# Shaping a nanobody against a cyclophilin-like protein

The binder covers a patch of strands and loops where tyrosine, phenylalanine and tryptophan rings lie among polar side chains. This surface belongs to the target, a cyclophilin-like domain-containing protein from Bacillota, and the binder is a 112-residue nanobody. All structures and binding outcomes here are computed, so experiments might show something different.

Target sequence, possibly one domain of the protein: MKRTRSLLFITVFSLSVLLAGCSNSEQAESKPGSSASVQVEASSESQTTDSETIEEENSVMNMIVQVGGSTFTATLEENAAVNALVEMMERGPVTIQMSDYSGFEKVGPLGTSLPTSNSQTTTQAGDIVLYQGNQIVIFYGSNSWSYTRLGRIDDLTGWEEALGSGTVTVTFSLEA

Starting nanobody: EVQLVESGGGLVQAGGSLRLSCVASGITLDDSGYAWYRQPPGNERDWVATIRGDQLNYADSVKGRFTVSRDNAKNTLYLQMNSLEPEDTATYYCWDPARDIWGQGTLVTVSS

Co-folded model of the target and the binder:
């Protein structure tokens, strides 16, 4: 077993030790205490109200990456390879058996070739690339090689643990 | 038909050496990348080594003892295994990930 990561569930039950401030005499009748000098700032400021454009969401495409029982979201690049991958995922989830390949990546066959825009790329954990037009590669380390970028995992919490060692089944799908 | 055929396995004493071959047919080996895997008895396949162009990578357990290479004239991948240990006992496979093709495997047994 090269990379067995046991998930140690250390349940930390922090006992809040409350110091006994038993002050249970609150019969105070209320009074208006905290009053505000409300004559002060209730004057609402007229703020710059403007119609905002919410354009960012329209230009970002997301992909769901499921590894075993874990689910991750990836932000997709904009290129011809991604367009073709999205068309595949529109027909149904794409499931690939992905295997370790250099100690920093899992690789698996896509089953078809996509258009490429290869360039020298230094990858980081969470990067998702197309290799040689027909292989998906997902990274848990770094390499410098000629790739076409497809996307990147947004939140790497639990990523390497979910990938584990050995071959894993990875499912790529569109966000609903 | 594209095939990968491993050979060169056998019985060897601990500390010994073997060279495995993986002969390709139906394709010409190139810089695209090829890997060696091994499957110890009763276990899953483990990655051993990868050659991709001039980039060579090895699993920690074999680093410094194994060397992967490619001979284009013979259309053959090699795995040179030195300082063999009983834990290296496994069936060894070569893999072409671009085509998702595996060889049939060659058994290496290391006795102490």
């Amino acid at each position: 077993m090269k990379r067995t990561r046991s998930l140690l569930f250390i349940t930390v039950f922090s006992l809040s030790v409350l110091l006994a401030g038993c002050s249970n005499s609150e019969q105070a009748e209320s009074k208006p205490g905290s009053s505000a000098s409300v004559q002060v700032e209730a004057s609402s400021e007229s703020q710059t109200t403007d119609s905002e454009t919410i354009e960012e969401e329209n230009s970002v495409m997301n992909m769901i990456v499921q590894v075993g029982g874990s689910t991750f979201t990836a932000t997709l690049e904009e290129n011809a390879a991604v367009n073709a991958l999205v068309e595949m995922m529109e027909r149904g989830p794409v499931t690939i058996q992905m295997s370790d390949y250099s100690g920093f990546e899992k690789v698996g066959p896509l089953g078809t070739s996509l258009p490429t825009s290869n360039s020298q790329t230094t990858t980081q954990a969470g990067d998702i690339v197309l290799y040689q037009g027909n292989q998906i590669v997902i990274f848990y380390g770094s390499n410098s090689w000629s790739y076409t970028r497809l996307g990147r995992i947004d939140d790497l919490t639990g990523w390497e643990e979910a990938l584990g060692s050995g071959t894993v089944t990875v499912t790529f799908s569109l966000e609903a | 038909e594209v095939q990968l055929v491993e050979s060169g396995g056998g019985l060897v004493q601990a500390g010994g050496s073997l060279r495995l071959s993986c002969v390709a047919s139906g394709i010409t080996l190139d810089d695209s990348g090829y890997a060696w895997y091994r499957q110890p008895p009763g276990n899953e396949r483990d990655w051993v080594a990868t050659i991709r162009g001039d980039q060579l990578n090895y699993a920690d357990s074999v680093k410094g003892r194994f060397t992967v290479s490619r001979d284009n004239a013979k259309n053959t991948l090699y795995l040179q295994m030195n300082s063999l240990e009983p834990e290296d006992t496994a069936t060894y496979y070569c893999w072409d990930p671009a085509r998702d093709i595996w060889g049939q495997g060659t058994l290496v047994t290391v006795s102490s």

Numbering is sequential along each chain and follows no antibody scheme. At the start, binder A35, W47, T50, R52, W95 and P97 gather around target Y101. Each candidate is built on, and compared with, the baseline, meaning the best design so far.

## Candidate 1: N57H

What verdict would you give N57H for binding the target?

Result: Neutral; predicted binding is about flat, and the baseline stays.

In CDR2, histidine rests against target S102 and F104 just as asparagine does. Binder Q55 gains a hydrogen bond to the backbone of target S144, without evident benefit.

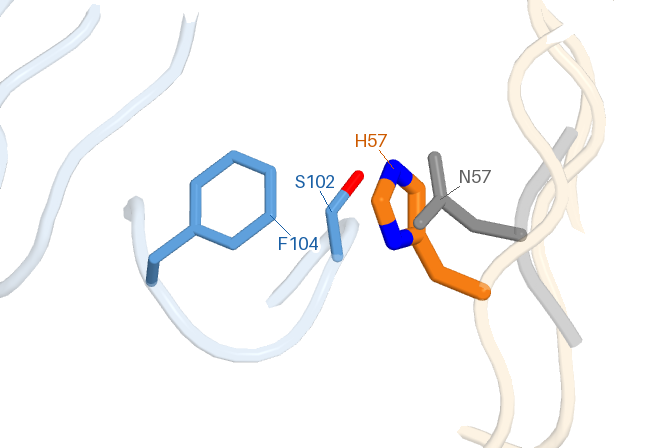
N57H is shown with the old side chain in gray, the new one in orange, and target S102 and F104 in blue. Here and below, any dashes link polar atoms that lie close in one sampled model; some don't hold up in repeat predictions, and the text doesn't count them.

## Candidate 2: G33V and Q55L

How does the variant with G33V and Q55L fare against the baseline?

Result: It is predicted to fare far worse and is set aside.

Binder G33 in CDR1 grazes target Y101 and Y131, while binder Q55 in CDR2 hydrogen-bonds to target N143 and leans on target W145. The variant has no reliable modelled placement, and the two mutations' effects cannot be separated here.

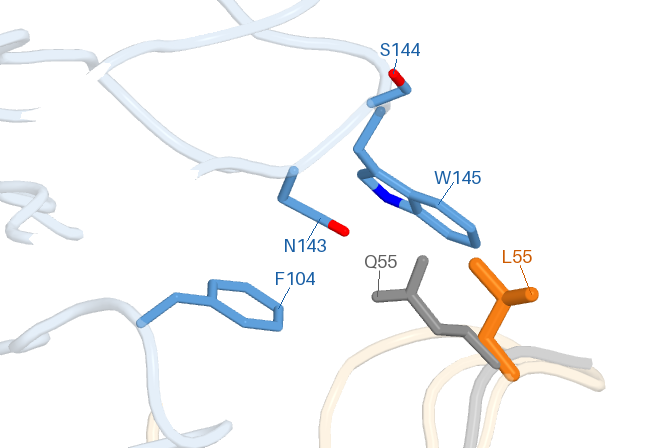
Q55L is laid onto the earlier pose beside target F104, N143, S144 and W145.

## Candidate 3: Q55V

Plainly put, does Q55V help or harm binding?

Result: It harms predicted binding, so glutamine stays.

Valine still touches target W145, but its side chain cannot hydrogen-bond to target N143, which probably contributes to the drop. Binder Y34 also loses its backbone hydrogen bond to target Y101, and binder N57 parts from target F104.

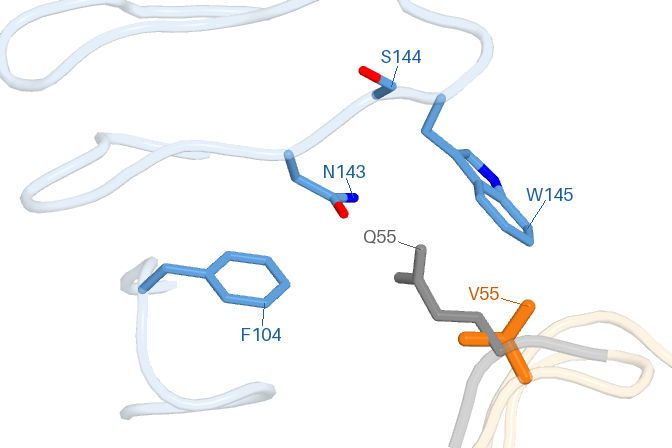
Q55V is shown with target F104, N143, S144 and W145.

## Candidate 4: N57Y

Could you say whether N57Y improves affinity for the target?

Result: No, predicted affinity drops steeply, and the baseline stands.

Tyrosine keeps asparagine's contacts with target S102 and F104. Elsewhere, binder Y34, R52 and Q55 lose hydrogen bonds to target Y101, S102 and N143, respectively. Since histidine is tolerated, the larger ring may be pushing the interface out of alignment.

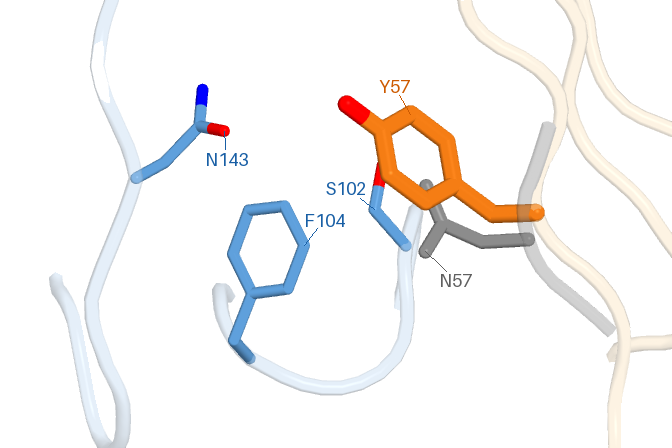
N57Y is shown with target S102, F104 and N143.

## Candidate 5: G33F

G33F: keep or toss, as far as binding goes?

Result: Toss; predicted binding worsens greatly.

Glycine lies just within reach of target Y101 and Y131, and with phenylalanine no dependable bound arrangement emerges. There may be no room for a ring at this point in CDR1.

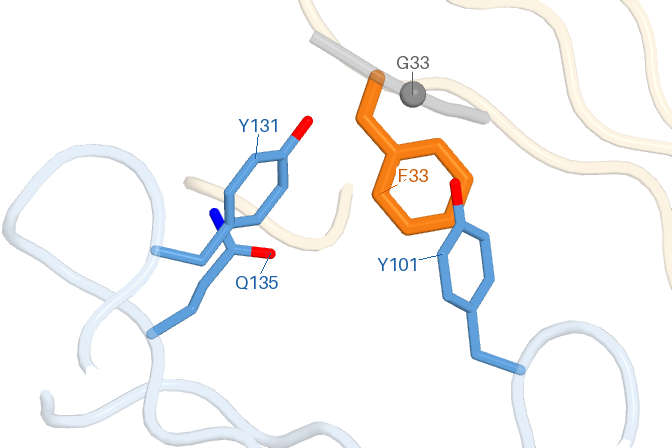
G33F is shown with target Y101, Y131 and Q135.

## Candidate 6: N57T

What is your verdict on N57T for binding?

Result: Neutral; computed binding hardly moves, so the mutation is not adopted.

Threonine preserves the contacts with target S102 and F104 and adds a hydrogen bond to that serine. A new hydrogen bond need not pay off, because its partners must first give up bonds to water.

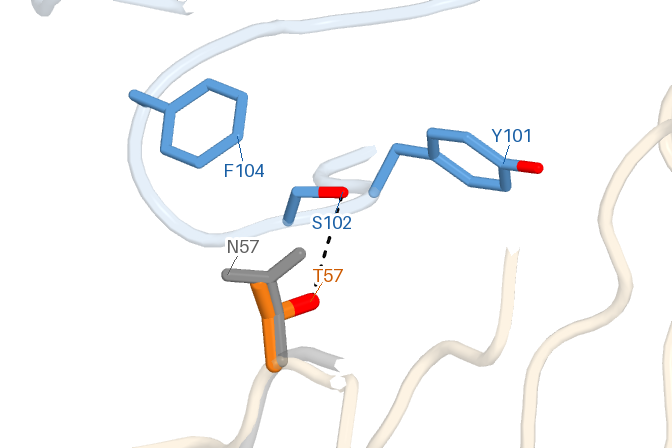
N57T is shown with target Y101, S102 and F104.

## Candidate 7: R52Y

How does R52Y fare compared with the baseline?

Result: It fares far worse in the prediction, and arginine stays.

From CDR2, the arginine lies against target Y101, Y131 and W145, hydrogen-bonds to target S102 and forms a salt bridge with target E105. The tyrosine variant cannot be placed with confidence. Arginine's flexible reach and positive charge seem to suit this aromatic, acidic spot, and tyrosine offers neither.

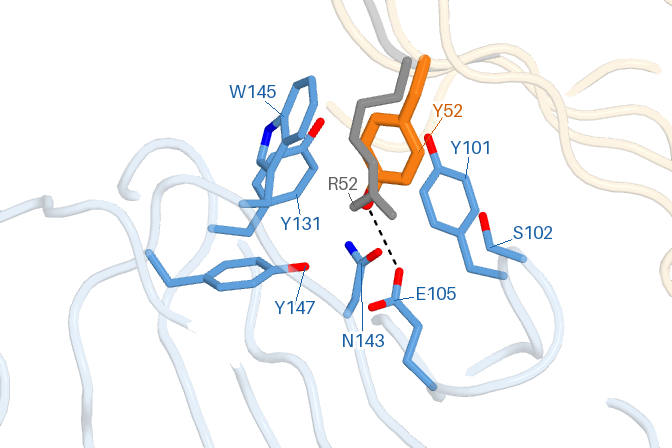
R52Y is shown with target residues including Y101, S102, E105, Y131 and W145.

## Candidate 8: S32D

Does S32D help or harm the nanobody's binding?

Result: It helps predicted binding and enters the baseline.

In CDR1, serine's backbone hydrogen bond with target Y131 gives way to a hydrogen bond between aspartate and target Q132, whose amide is a plausible partner for a carboxylate. The binder also shifts: its Q55 bonds to the backbone of target S144, and its D100 leaves target P109. The gain may therefore extend beyond the mutated site.

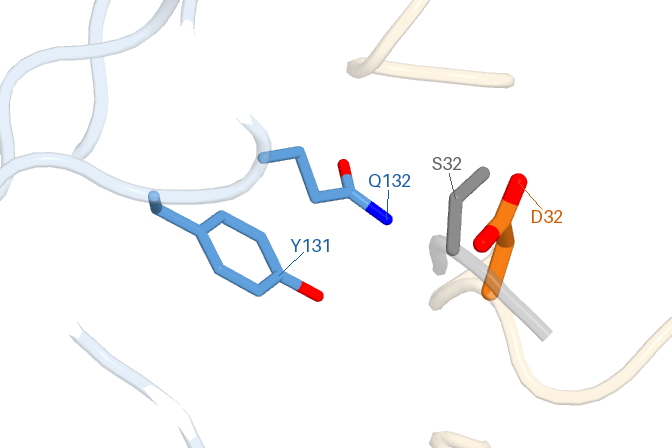
S32D is shown with target Y131 and Q132.

## Candidate 9: D32Y and T50W

Would you say that D32Y and T50W together improve affinity?

Result: No, modelled affinity falls sharply, and neither is kept.

In the baseline, binder D32 hydrogen-bonds to target Q132, while binder T50 in CDR2 touches target Y101 and bonds to its backbone. The variant's position is uncertain. Swapping short polar side chains for large rings could crowd the interface, but neither mutation can be blamed individually.

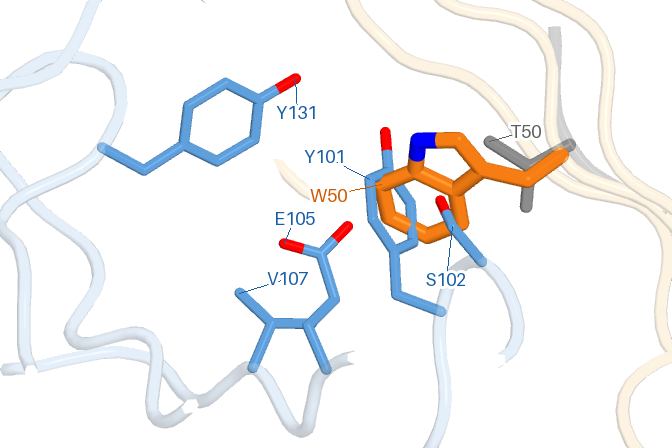
T50W is laid onto the earlier pose beside target Y101, S102, E105, V107 and Y131.

## Candidate 10: G33A

For binding, is G33A one to keep or toss?

Result: Toss; binding is predicted to be much weaker.

In this baseline, binder G33 has a backbone hydrogen bond with target Y101. Adding just a methyl group leaves no trustworthy pose. Together with the valine and phenylalanine candidates, this suggests very tight space or a backbone shape that only glycine adopts easily.

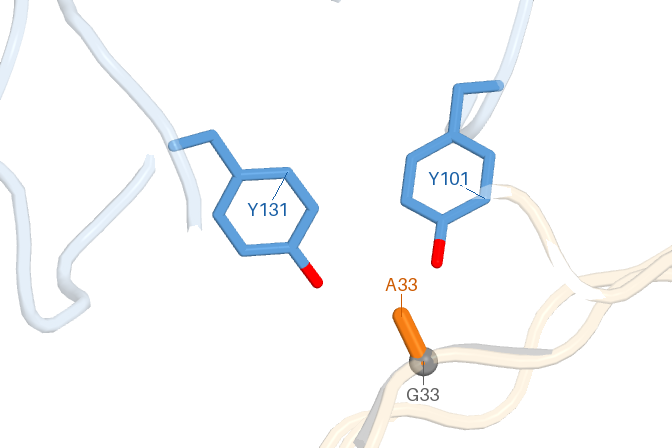
G33A is laid onto the earlier pose beside target Y101 and Y131.

## Candidate 11: A35W

What verdict does A35W earn for binding the target?

Result: Unfavourable; predicted binding goes far down, so alanine stays.

This CDR1 alanine sits against target Y101, and the tryptophan variant finds no convincing placement. A methyl group probably fits a space that an indole ring would overfill.

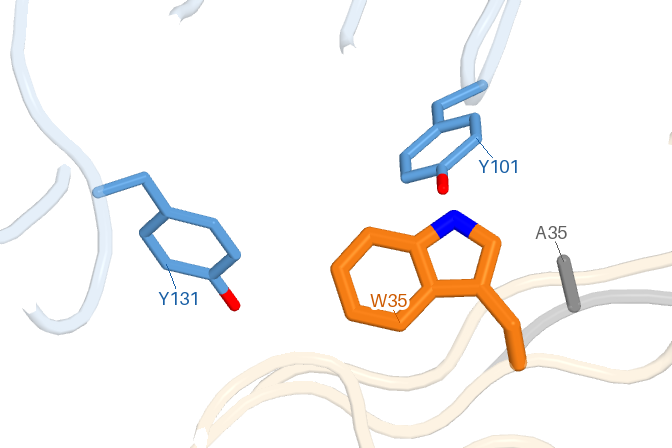
A35W is shown with target Y101 and Y131.

## Candidate 12: N57H and R99G

How does the pairing of N57H and R99G fare relative to the baseline?

Result: It is predicted to fare better, and both are carried forward.

Histidine retains the contacts with target S102 and F104. In CDR3, binder R99 has no lasting contact, and its glycine replacement only brushes target N134. As the pose adjusts, binder D32 settles against target Y131 and hydrogen-bonds to it and to target W145, while binder Q55 loses contact with that tryptophan.

N57H alone is neutral in the starting design, which hints that glycine lets CDR3 settle differently. However, R99G is not tested alone, so the credit stays with the pair.

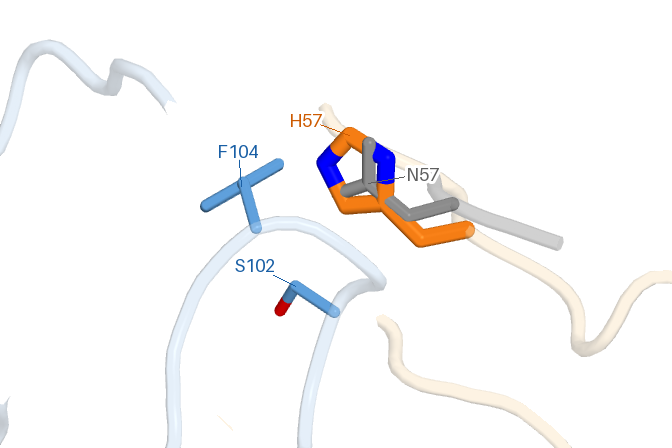
N57H is shown with target S102 and F104.

## Candidate 13: Q55F and D100R

Taken together, do Q55F and D100R help or harm binding?

Result: They severely harm predicted binding, and both are discarded.

Binder Q55 hydrogen-bonds to target N143 and the backbone of target S144, and binder D100 in CDR3 is again touching target P109. Phenylalanine cannot make those side-chain bonds, and arginine reverses the aspartate's charge. Either could matter, and there is no reliable pose to inspect.

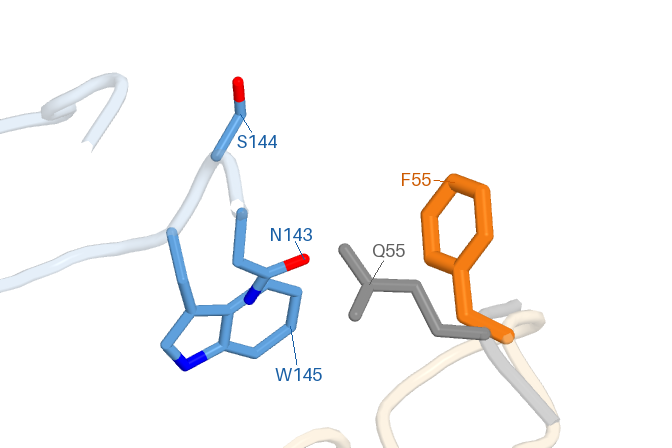
Q55F is laid onto the earlier pose beside target N143, S144 and W145.

## Candidate 14: Y34N

Can you tell whether Y34N improves affinity for the target?

Result: Yes, predicted affinity improves, making this the baseline.

Both residues at this CDR1 position merely skim target Y101, so their own contacts do not explain the gain. The binder repositions, and its D32 trades packing against target Y131 and its earlier hydrogen bonds to target Y131 and Q132 for backbone hydrogen bonds with both. The benefit may be indirect.

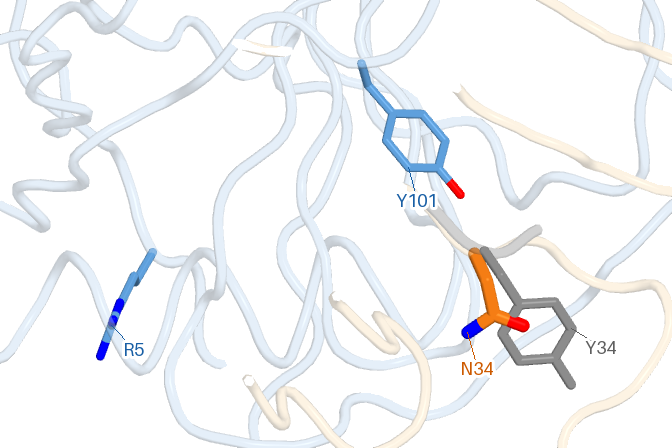
Y34N is shown with target R5 and Y101.

## Candidate 15: D100L

D100L in the binder: keep or toss?

Result: Toss; computed binding worsens by a wide margin.

Aspartate touches target P109, whereas leucine meets target N134 and Q135 in a shifted pose. Binder W95 loses contact with target V107 and Q135, and binder P97 also parts from target Q135, although binder R52 gains a hydrogen bond to target Y131. Leucine seems to find its new contacts at the expense of its CDR3 neighbours.

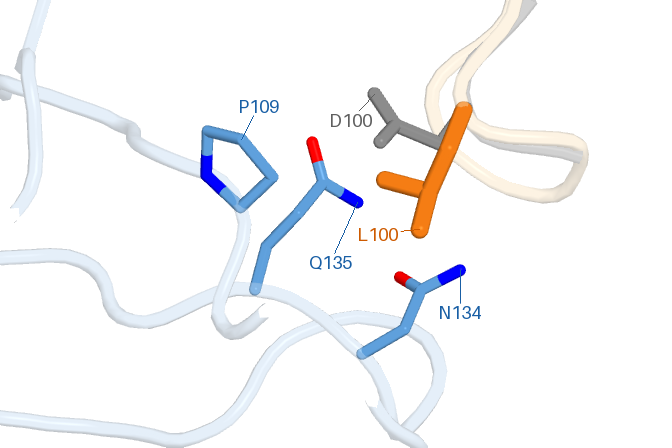
D100L is shown with the old binder laid onto the new pose, beside target P109, N134 and Q135.

## Candidate 16: Q55L

What binding verdict would you give Q55L on its own?

Result: Unfavourable; predicted binding goes down, and glutamine stays.

The pose moves, the hydrogen bonds to target N143 and the backbone of target S144 disappear, and leucine scarcely reaches target W145. As with valine, a hydrocarbon appears to be a poor substitute for a polar amide here.

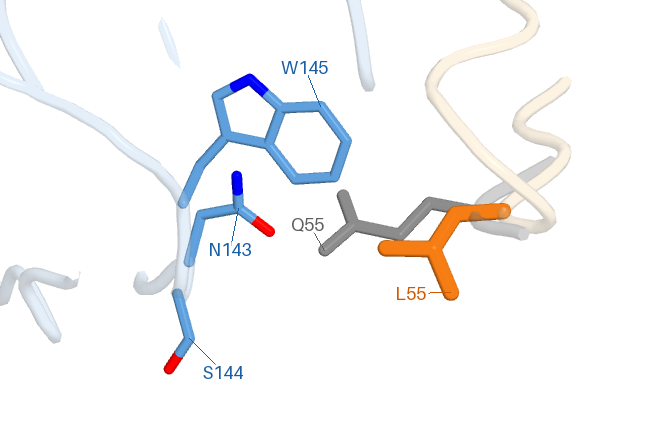
Q55L is shown with target N143, S144 and W145.

## Candidate 17: D32T

Briefly, how does D32T fare against the baseline?

Result: It fares about equally in the prediction, so aspartate stays.

Threonine keeps the backbone hydrogen bonds with target Y131 and Q132 and bonds further to that glutamine, but lacks aspartate's packing against it and the bond to target W145. With the shift in pose, binder P97 and D100 lose packing against target Q135 and P109, respectively, and binder A98 loses its backbone bond to target Q132. Hydrogen bonding to target Q132 may matter more here than negative charge.

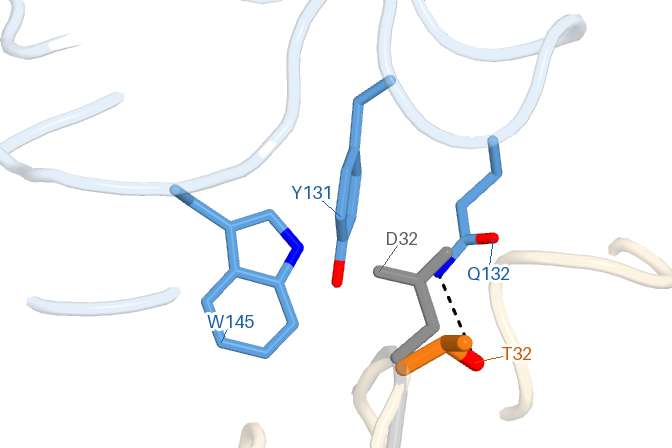
D32T is shown with target Y131, Q132 and W145.

## The design with S32D, Y34N, N57H and R99G

The best design overall is candidate 14. It is predicted to bind far better than the starting nanobody, and its interface is modelled with confidence.

Final sequence: EVQLVESGGGLVQAGGSLRLSCVASGITLDDDGNAWYRQPPGNERDWVATIRGDQLHYADSVKGRFTVSRDNAKNTLYLQMNSLEPEDTATYYCWDPAGDIWGQGTLVTVSS

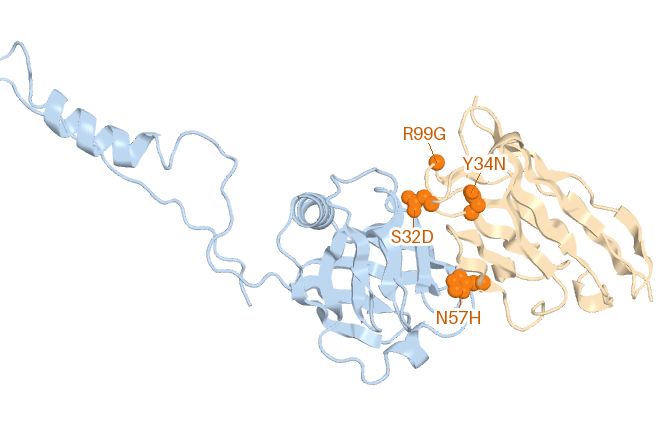
The whole final complex shows the target in pale blue and the binder in pale orange, with side chains that differ from the start as orange spheres.

## What this target wants from a binder

The predictions favor enclosing target Y101 with binder A35, W47, T50, R52, W95 and P97. Within that group they favor a small side chain at 35 and arginine at 52, which pairs with target E105. Binder Y37 and A98, left unmutated, add hydrogen bonds involving backbone atoms.

Around this core, the favored binder has a short hydrogen-bonding residue at 32, aspartate or threonine, facing target Q132, and glutamine at 55, reaching target N143 and S144. Binder position 57 accepts asparagine, histidine or threonine. Asparagine is preferred to tyrosine at binder 34, and glycine at binder 99 is favored alongside histidine at 57, although 34 and 99 hardly touch the target.

The changes to avoid in the binder, by these predictions, are adding a side chain at 33, placing large rings at 35, 52 or 57, making 55 hydrophobic, and replacing aspartate with leucine at 100.